Q: How can a helical minibinder cover exposed methionine, valine and leucine side chains while accommodating the charges and backbone groups around them? That is the problem at this site on a WYL domain-containing protein from Clostridia.

The target is: MKRFLRYALEHDRRIRAVFMRDGKMVQKTVHVLAFDGETVTLRAGAKGAPFTLPVGDLLSCDYARGDHGED

The starting binder is: SLRMSFLAAIRSIYDAFMELKRRAGEHEDIDSSLEMLRRLYEKVQIQDLSDPEVVDAIKTALDNHQREFRRLVREFLAALASGGSLSN

The predicted pose of the binder on its target:
Amino acid sequence: MKRFLRYALEHDRRIRAVFMRDGKMVQKTVHVLAFDGETVTLRAGAKGAPFTLPVGDLLSCDYARGDHGED
Amino acid sequence: SLRMSFLAAIRSIYDAFMELKRRAGEHEDIDSSLEMLRRLYEKVQIQDLSDPEVVDAIKTALDNHQREFRRLVREFLAALASGGSLSN
């Protein structure tokens, strides 16, 4: 997880994340804006408001499907 | 029930990662997946499964972990084959 988030931050890779938000499980395609080892700051889309969550609230991550076509 | 089906699927993937860990040894991505699957199991116990967005999120999480498992299996098998190939 930590290595994945650092890579996504450093290479500006979009990720499809599943996480907890206000007690509800949600999924979003996001950019990683910052990661300090314990918390991650994300943004949905280019104009969305950034939000921060603890890494423990992440339940899965994968690169966004559009990135498969670049491989 | 849908909840029990999701929990069984999570447990099945978790057991697969545990078996991969037993065969492949220490791997940061395996340990990360095991921890996330444990948390996913806990949260699915309490989620509102009448909410289609929640159901879709759970299905996405299962798919993501299954894809990661397949990626790690391919990596492990490639390492074994390279080790055999290096003995040529």
């Amino acid at each position: 997880m930590k290595r994945f988030l650092r890579y996504a931050l450093e290479h500006d890779r979009r990720i499809r994340a599943v996480f907890m938000r206000d007690g509800k499980m949600v999924q979003k395609t996001v950019h990683v804006l910052a990661f300090d080892g314990e918390t991650v700051t994300l943004r949905a889309g280019a104009k969305g408001a950034p939000f921060t969550l603890p890494v423990g609230d992440l339940l899965s991550c994968d690169y966004a499907r559009g990135d498969h076509g670049e491989d | 029930s849908l909840r029990m089906s999701f929990l069984a699927a999570i447990r099945s993937i978790y057991d697969a990662f545990m078996e991969l860990k037993r065969r492949a040894g220490e791997h940061e991505d395996i340990d990360s997946s095991l921890e996330m699957l444990r948390r996913l199991y806990e949260k699915v116990q309490i989620q509102d499964l009448s909410d289609p967005e929640v159901v879709d999120a759970i299905k996405t999480a299962l798919d993501n972990h299954q894809r990661e498992f397949r990626r790690l299996v391919r990596e492990f098998l490639a390492a074994l084959a390279s080790g055999g190939s290096l003995s040529n």

A: It must balance nonpolar contact against the cost of burying polar groups. All structures and binding effects here are model predictions, and experiments might show otherwise.

Q: The first candidate is A57M+A61I. What happens when binder Ala57, against target Met25 and Val26, and Ala61, against target Val18, both grow?

A: Computed binding goes down sharply. Met57 adds target Val18 and Gln27, and Ile61 adds target Met25, Leu59 and Ser60, but binder Leu40 and Lys43 lose contacts. The bulk may wedge the neighboring helix away. The starting binder remains the parent sequence, the one each candidate is built on and compared with.

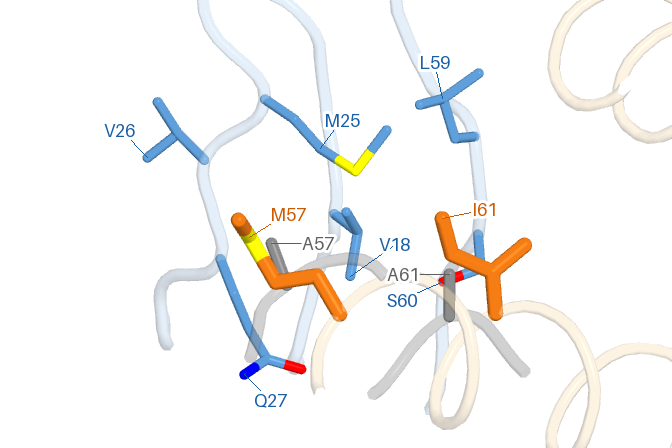
A57M+A61I near target Val18, Met25 and Leu59, with old side chains gray, new ones orange and target residues blue. Dashes in these pictures mark polar contacts in a single prediction; only those that persist from model to model count as bonds in the text.

Q: What about R39K+K43F? Binder Arg39 hydrogen-bonds to the target's Gly56 backbone, and Lys43 lies against target Met20 and Leu59.

A: The pair is predicted to be tolerated, without gain, and is not kept. Both new residues preserve those contacts, suggesting that position 43 mainly supplies nonpolar surface.

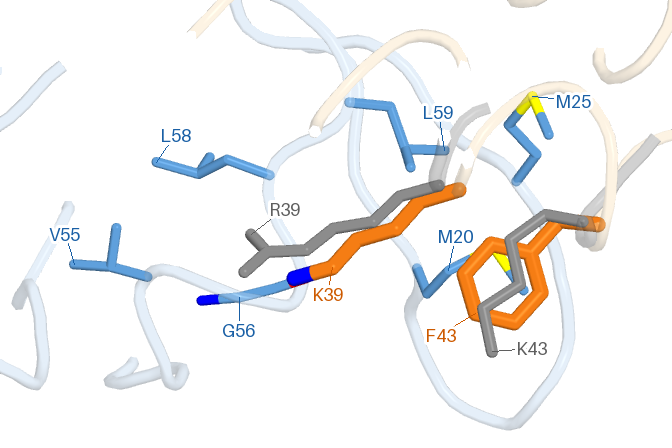
R39K+K43F beside target Met20, Gly56 and Leu59.

Q: And A57K+D63E? Ala57 touches target Met25 and Val26, while binder Asp63 has no steady partner.

A: This is a far poorer predicted binder. Lys57 keeps those neighbors and Glu63 stays unengaged, but binder Gln47 loses its hydrogen bonds to the target backbone, and Leu40 leaves target Met25. A long side chain at 57 may again be crowding the interface.

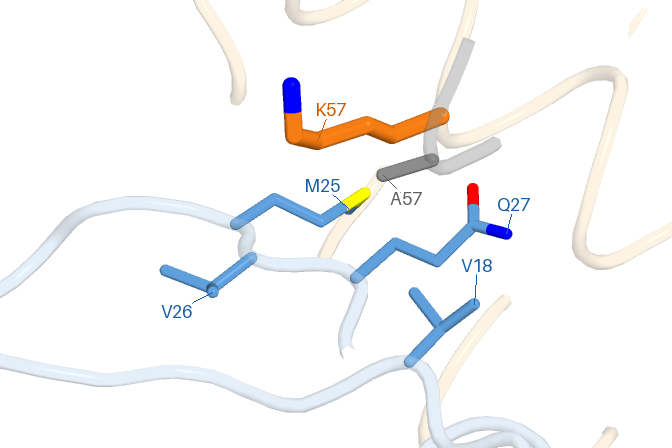
A57K beside target Met25 and Val26.

Q: R39L+I58T replaces the arginine bonded to target Gly56 and an isoleucine resting on target Met25. What follows?

A: Computed binding holds level, so the parent sequence stays. Leu39 trades the hydrogen bond for contact with target Asp57 and Leu59, while Thr58 only grazes Met25. The new packing may offset the losses.

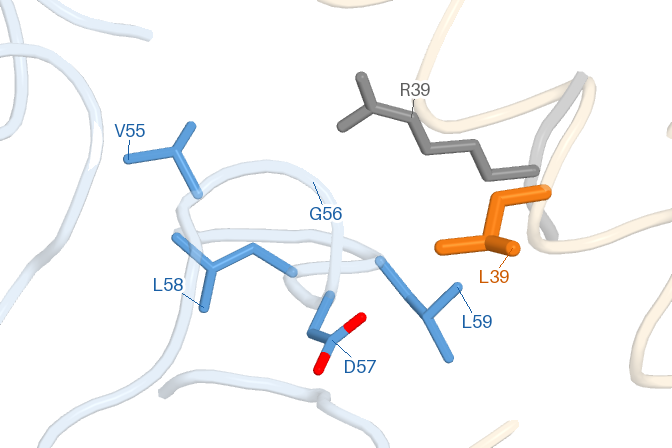
R39L near target Gly56, Asp57 and Leu59.

Q: How does V54I+T60V fare? Val54 touches target Lys24, and Thr60 meets target Arg16, Val18 and Gln27, hydrogen-bonding to the last.

A: It is expected to enhance affinity and becomes the parent sequence. Both positions keep their neighbors, though the hydrogen bond goes. Extra nonpolar burial could help, but the contacts do not show which substitution matters.

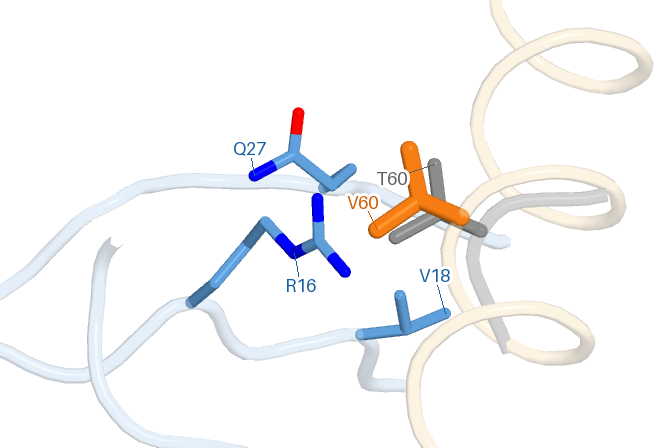
T60V against target Arg16, Val18 and Gln27.

Q: What does E28N+A61L do? Glu28 skims the target's first three residues, and Ala61 faces target Val18.

A: It is predicted to be severely damaging. No reliable bound arrangement emerges, so there are no new contacts to read. As with isoleucine, leucine may be too large for position 61, although Asn28 could contribute.

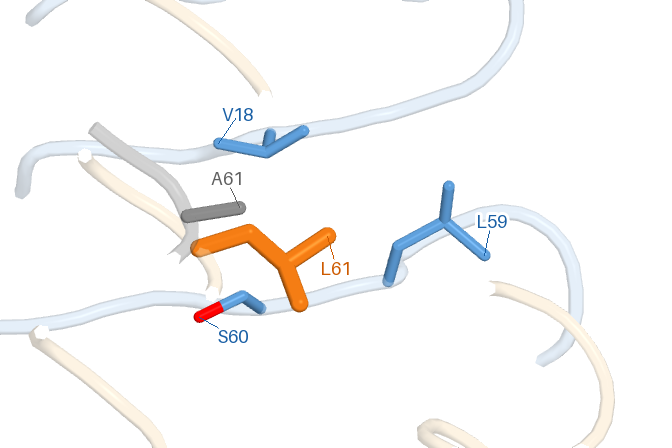
A61L near target Val18, Leu59 and Ser60.

Q: M36D+L40T makes two binder residues polar. Met36 contacts target Met1, Leu58, Leu59 and Ser60, and Leu40 contacts target Met25 and Leu59. What is the effect?

A: Predicted affinity hardly moves, and neither substitution is kept. Both new side chains only brush the target, and the salt bridges to target Lys24 disappear. Binder Asp29, Lys43 and Gln47 gain contacts, which may compensate.

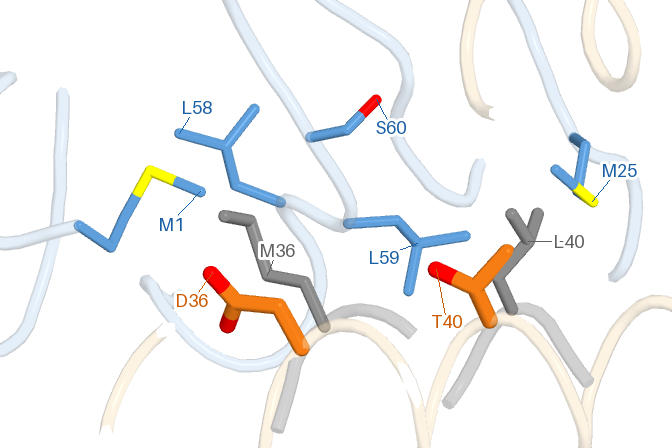
M36D+L40T near target Met1, Met25 and Leu59.

Q: And I58V+E68M? Ile58 rests on target Met25, and Glu68 sits near target Asp62, also negative.

A: Computed binding goes up, making this the parent sequence. Val58 still meets Met25, Met68 reaches target Phe4, and binder Glu28 engages target Lys2 and Arg3. Exchanging charge repulsion for nonpolar contact is a plausible cause, though neither substitution appears alone.

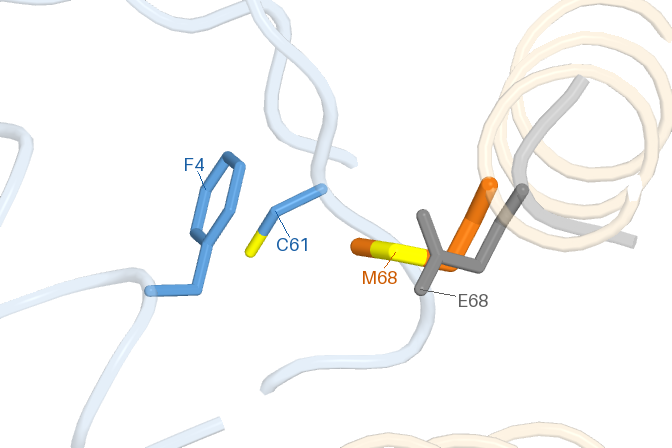
E68M near target Phe4 and Cys61.

Q: What of R11Q+D48N, where neither binder residue steadily touches the target?

A: It is predicted to be neutral and is not carried forward. Gln11 and Asn48 find no partners either, which probably explains the result.

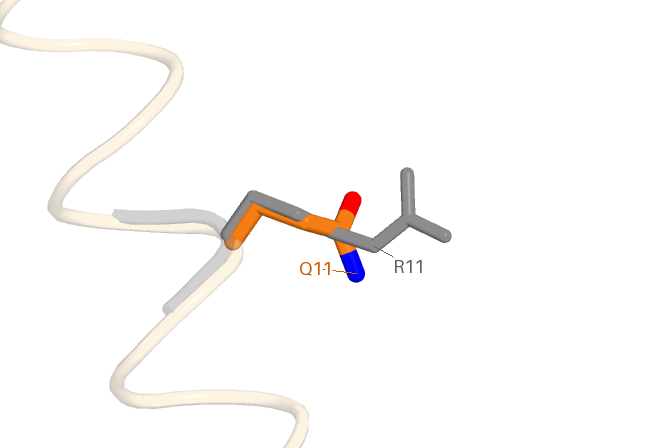
R11Q, with no target residue close enough to draw.

Q: In L40A+V44I, Leu40 starts against target Met25 and Leu59, while Val44 just reaches that methionine. Does binding shift?

A: Expected affinity is about the same, leaving the parent sequence in place. Ala40 grazes Leu59, Ile44 grazes Met25, and the salt bridges to target Lys24 are lost. Leucine at 40 seems dispensable.

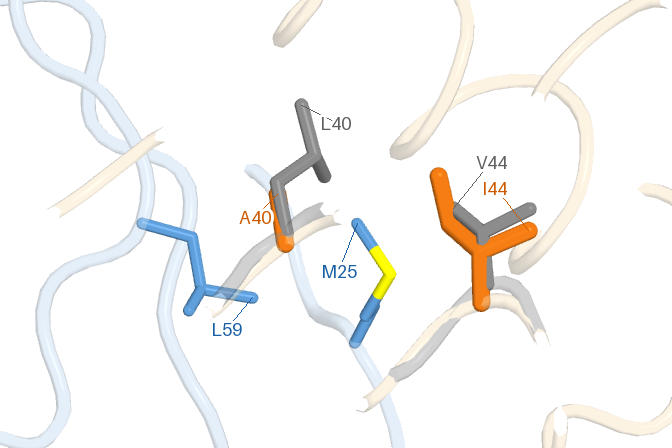
L40A+V44I beside target Met25 and Leu59.

Q: What about K43R+H65G? Lys43 contacts target Met20 and Leu59, while His65 bonds to the Leu59 backbone and touches target Ser60.

A: The pair is predicted to be tolerated, with no advantage to keep. Arg43 retains both contacts and Gly65 makes none. A new hydrogen bond from the binder's Ala61 backbone to Ser60 may make up the difference.

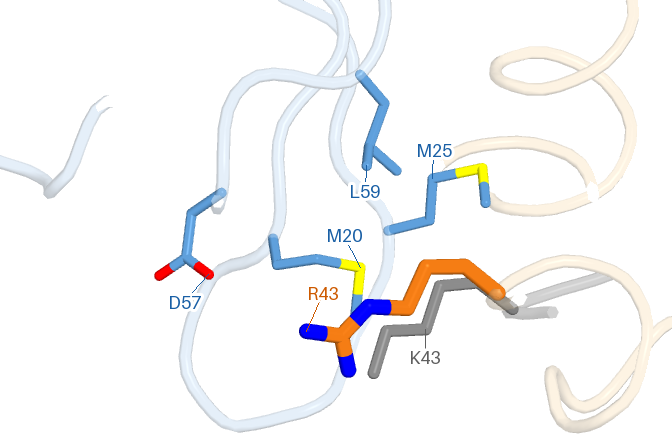
K43R beside target Met20 and Leu59.

Q: How about E28D+A61M? Glu28 now touches target Lys2 and bonds to the target's Arg3 backbone, and Ala61 still faces target Val18.

A: This is expected to reduce affinity greatly, and the binder cannot be placed with confidence. Three larger residues at 61 now accompany steep losses, which suggests a tight space, though each comes with a second substitution.

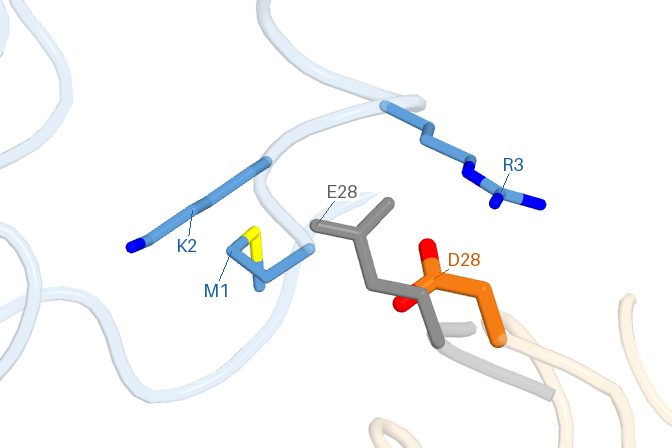
E28D near target Met1, Lys2 and Arg3.

Q: V60T+E75A restores threonine where Val60 meets target Arg16, Val18 and Gln27, and removes the binder's unengaged Glu75. What results?

A: Computed binding is essentially unchanged, so Val60 stays. Thr60 regains its bond to Gln27, and Ala75 has no steady contact. Either small branched residue seems to suit position 60, hinting that Ile54 mattered in the earlier gain.

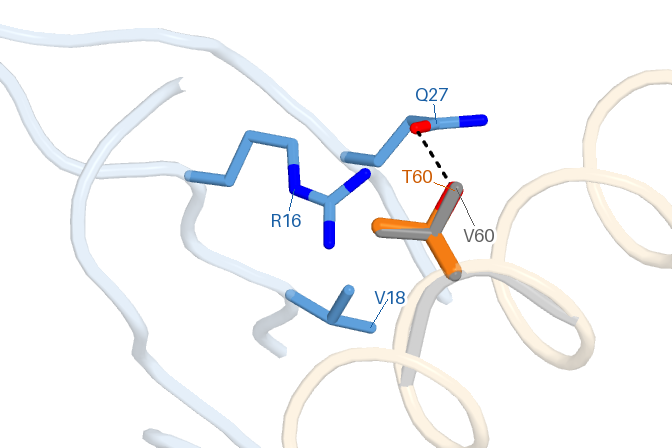
V60T against target Arg16, Val18 and Gln27.

Q: And V60Y+N64F? Besides that valine, it replaces Asn64, which hydrogen-bonds to target Arg16 and Ser60 and lies along target Cys61 and Asp62.

A: It is a poorer predicted binder. Tyr60 keeps valine's neighbors and bonds to Asp62, while Phe64 keeps the packing but loses asparagine's hydrogen bonds. That loss, or the bulk of two rings, may be responsible.

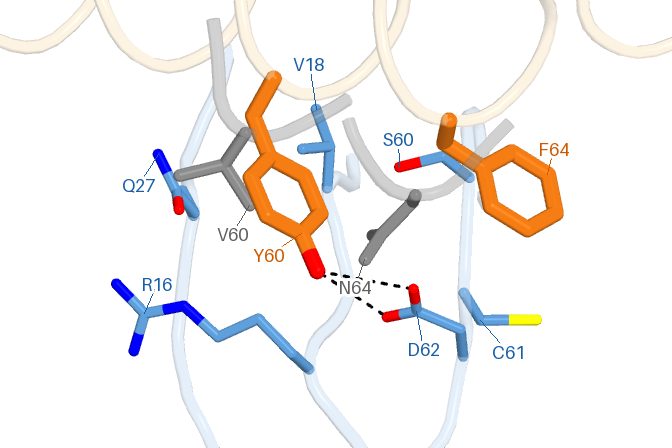
V60Y+N64F near target Arg16, Ser60 and Asp62.

Q: What comes of D29T+L40Y? Asp29 lightly touches target Met1, Arg3 and Phe4, and Leu40 meets target Met25 and Leu59.

A: No real change in affinity is predicted, and the parent sequence stands. Thr29 skims Met1, and Tyr40 lies against Met25 alone. Position 40 apparently has room for varied side chains.

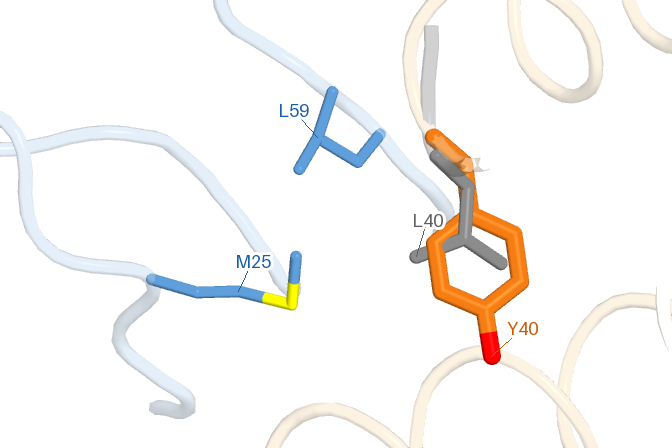
L40Y beside target Met25 and Leu59.

Q: And S50A+K59L, at two binder positions without steady target contacts?

A: Computed binding stays level, and the pair is not adopted. Both replacements remain unengaged, presumably lying outside the interface.

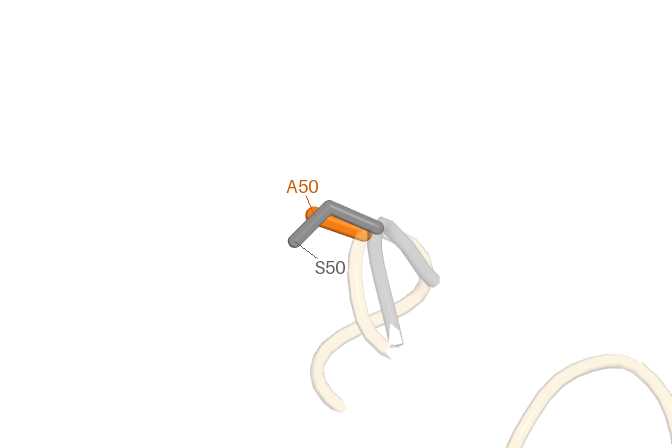
S50A, with no target residue near enough to show.

Q: Which sequence is best overall?

A: The best predicted binder carries V54I+I58V+T60V+E68M and has a confidently modelled interface.

Its sequence is: SLRMSFLAAIRSIYDAFMELKRRAGEHEDIDSSLEMLRRLYEKVQIQDLSDPEIVDAVKVALDNHQRMFRRLVREFLAALASGGSLSN

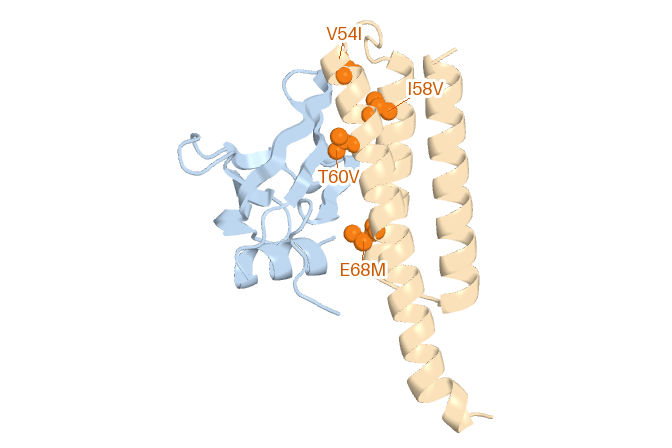
The final complex, with the target pale blue, the binder pale orange and side chains that differ from the start as orange spheres.

Q: What does this target want from a binder?

A: The predictions favor a close-fitting helix over target Val18 and Met25, with alanine at binder positions 57 and 61 and compact branched residues at 54, 58 and 60. They also favor a hydrogen-bonding residue such as binder Asn64 beside target Arg16 and Ser60, and a nonpolar one such as Met68 toward target Phe4.

Binder Gln47 bonds to the target backbone, and binder Arg67 and Arg71 pair with target Asp62, though no candidate varies them. Binder positions 36, 39, 40, 43 and 65 make contact but appear permissive.

Since substitutions come in pairs, these preferences are inferences. The predictions argue most strongly against bulk at 57 or 61, and more tentatively against aromatic rings at both 60 and 64 or a negative charge at 68.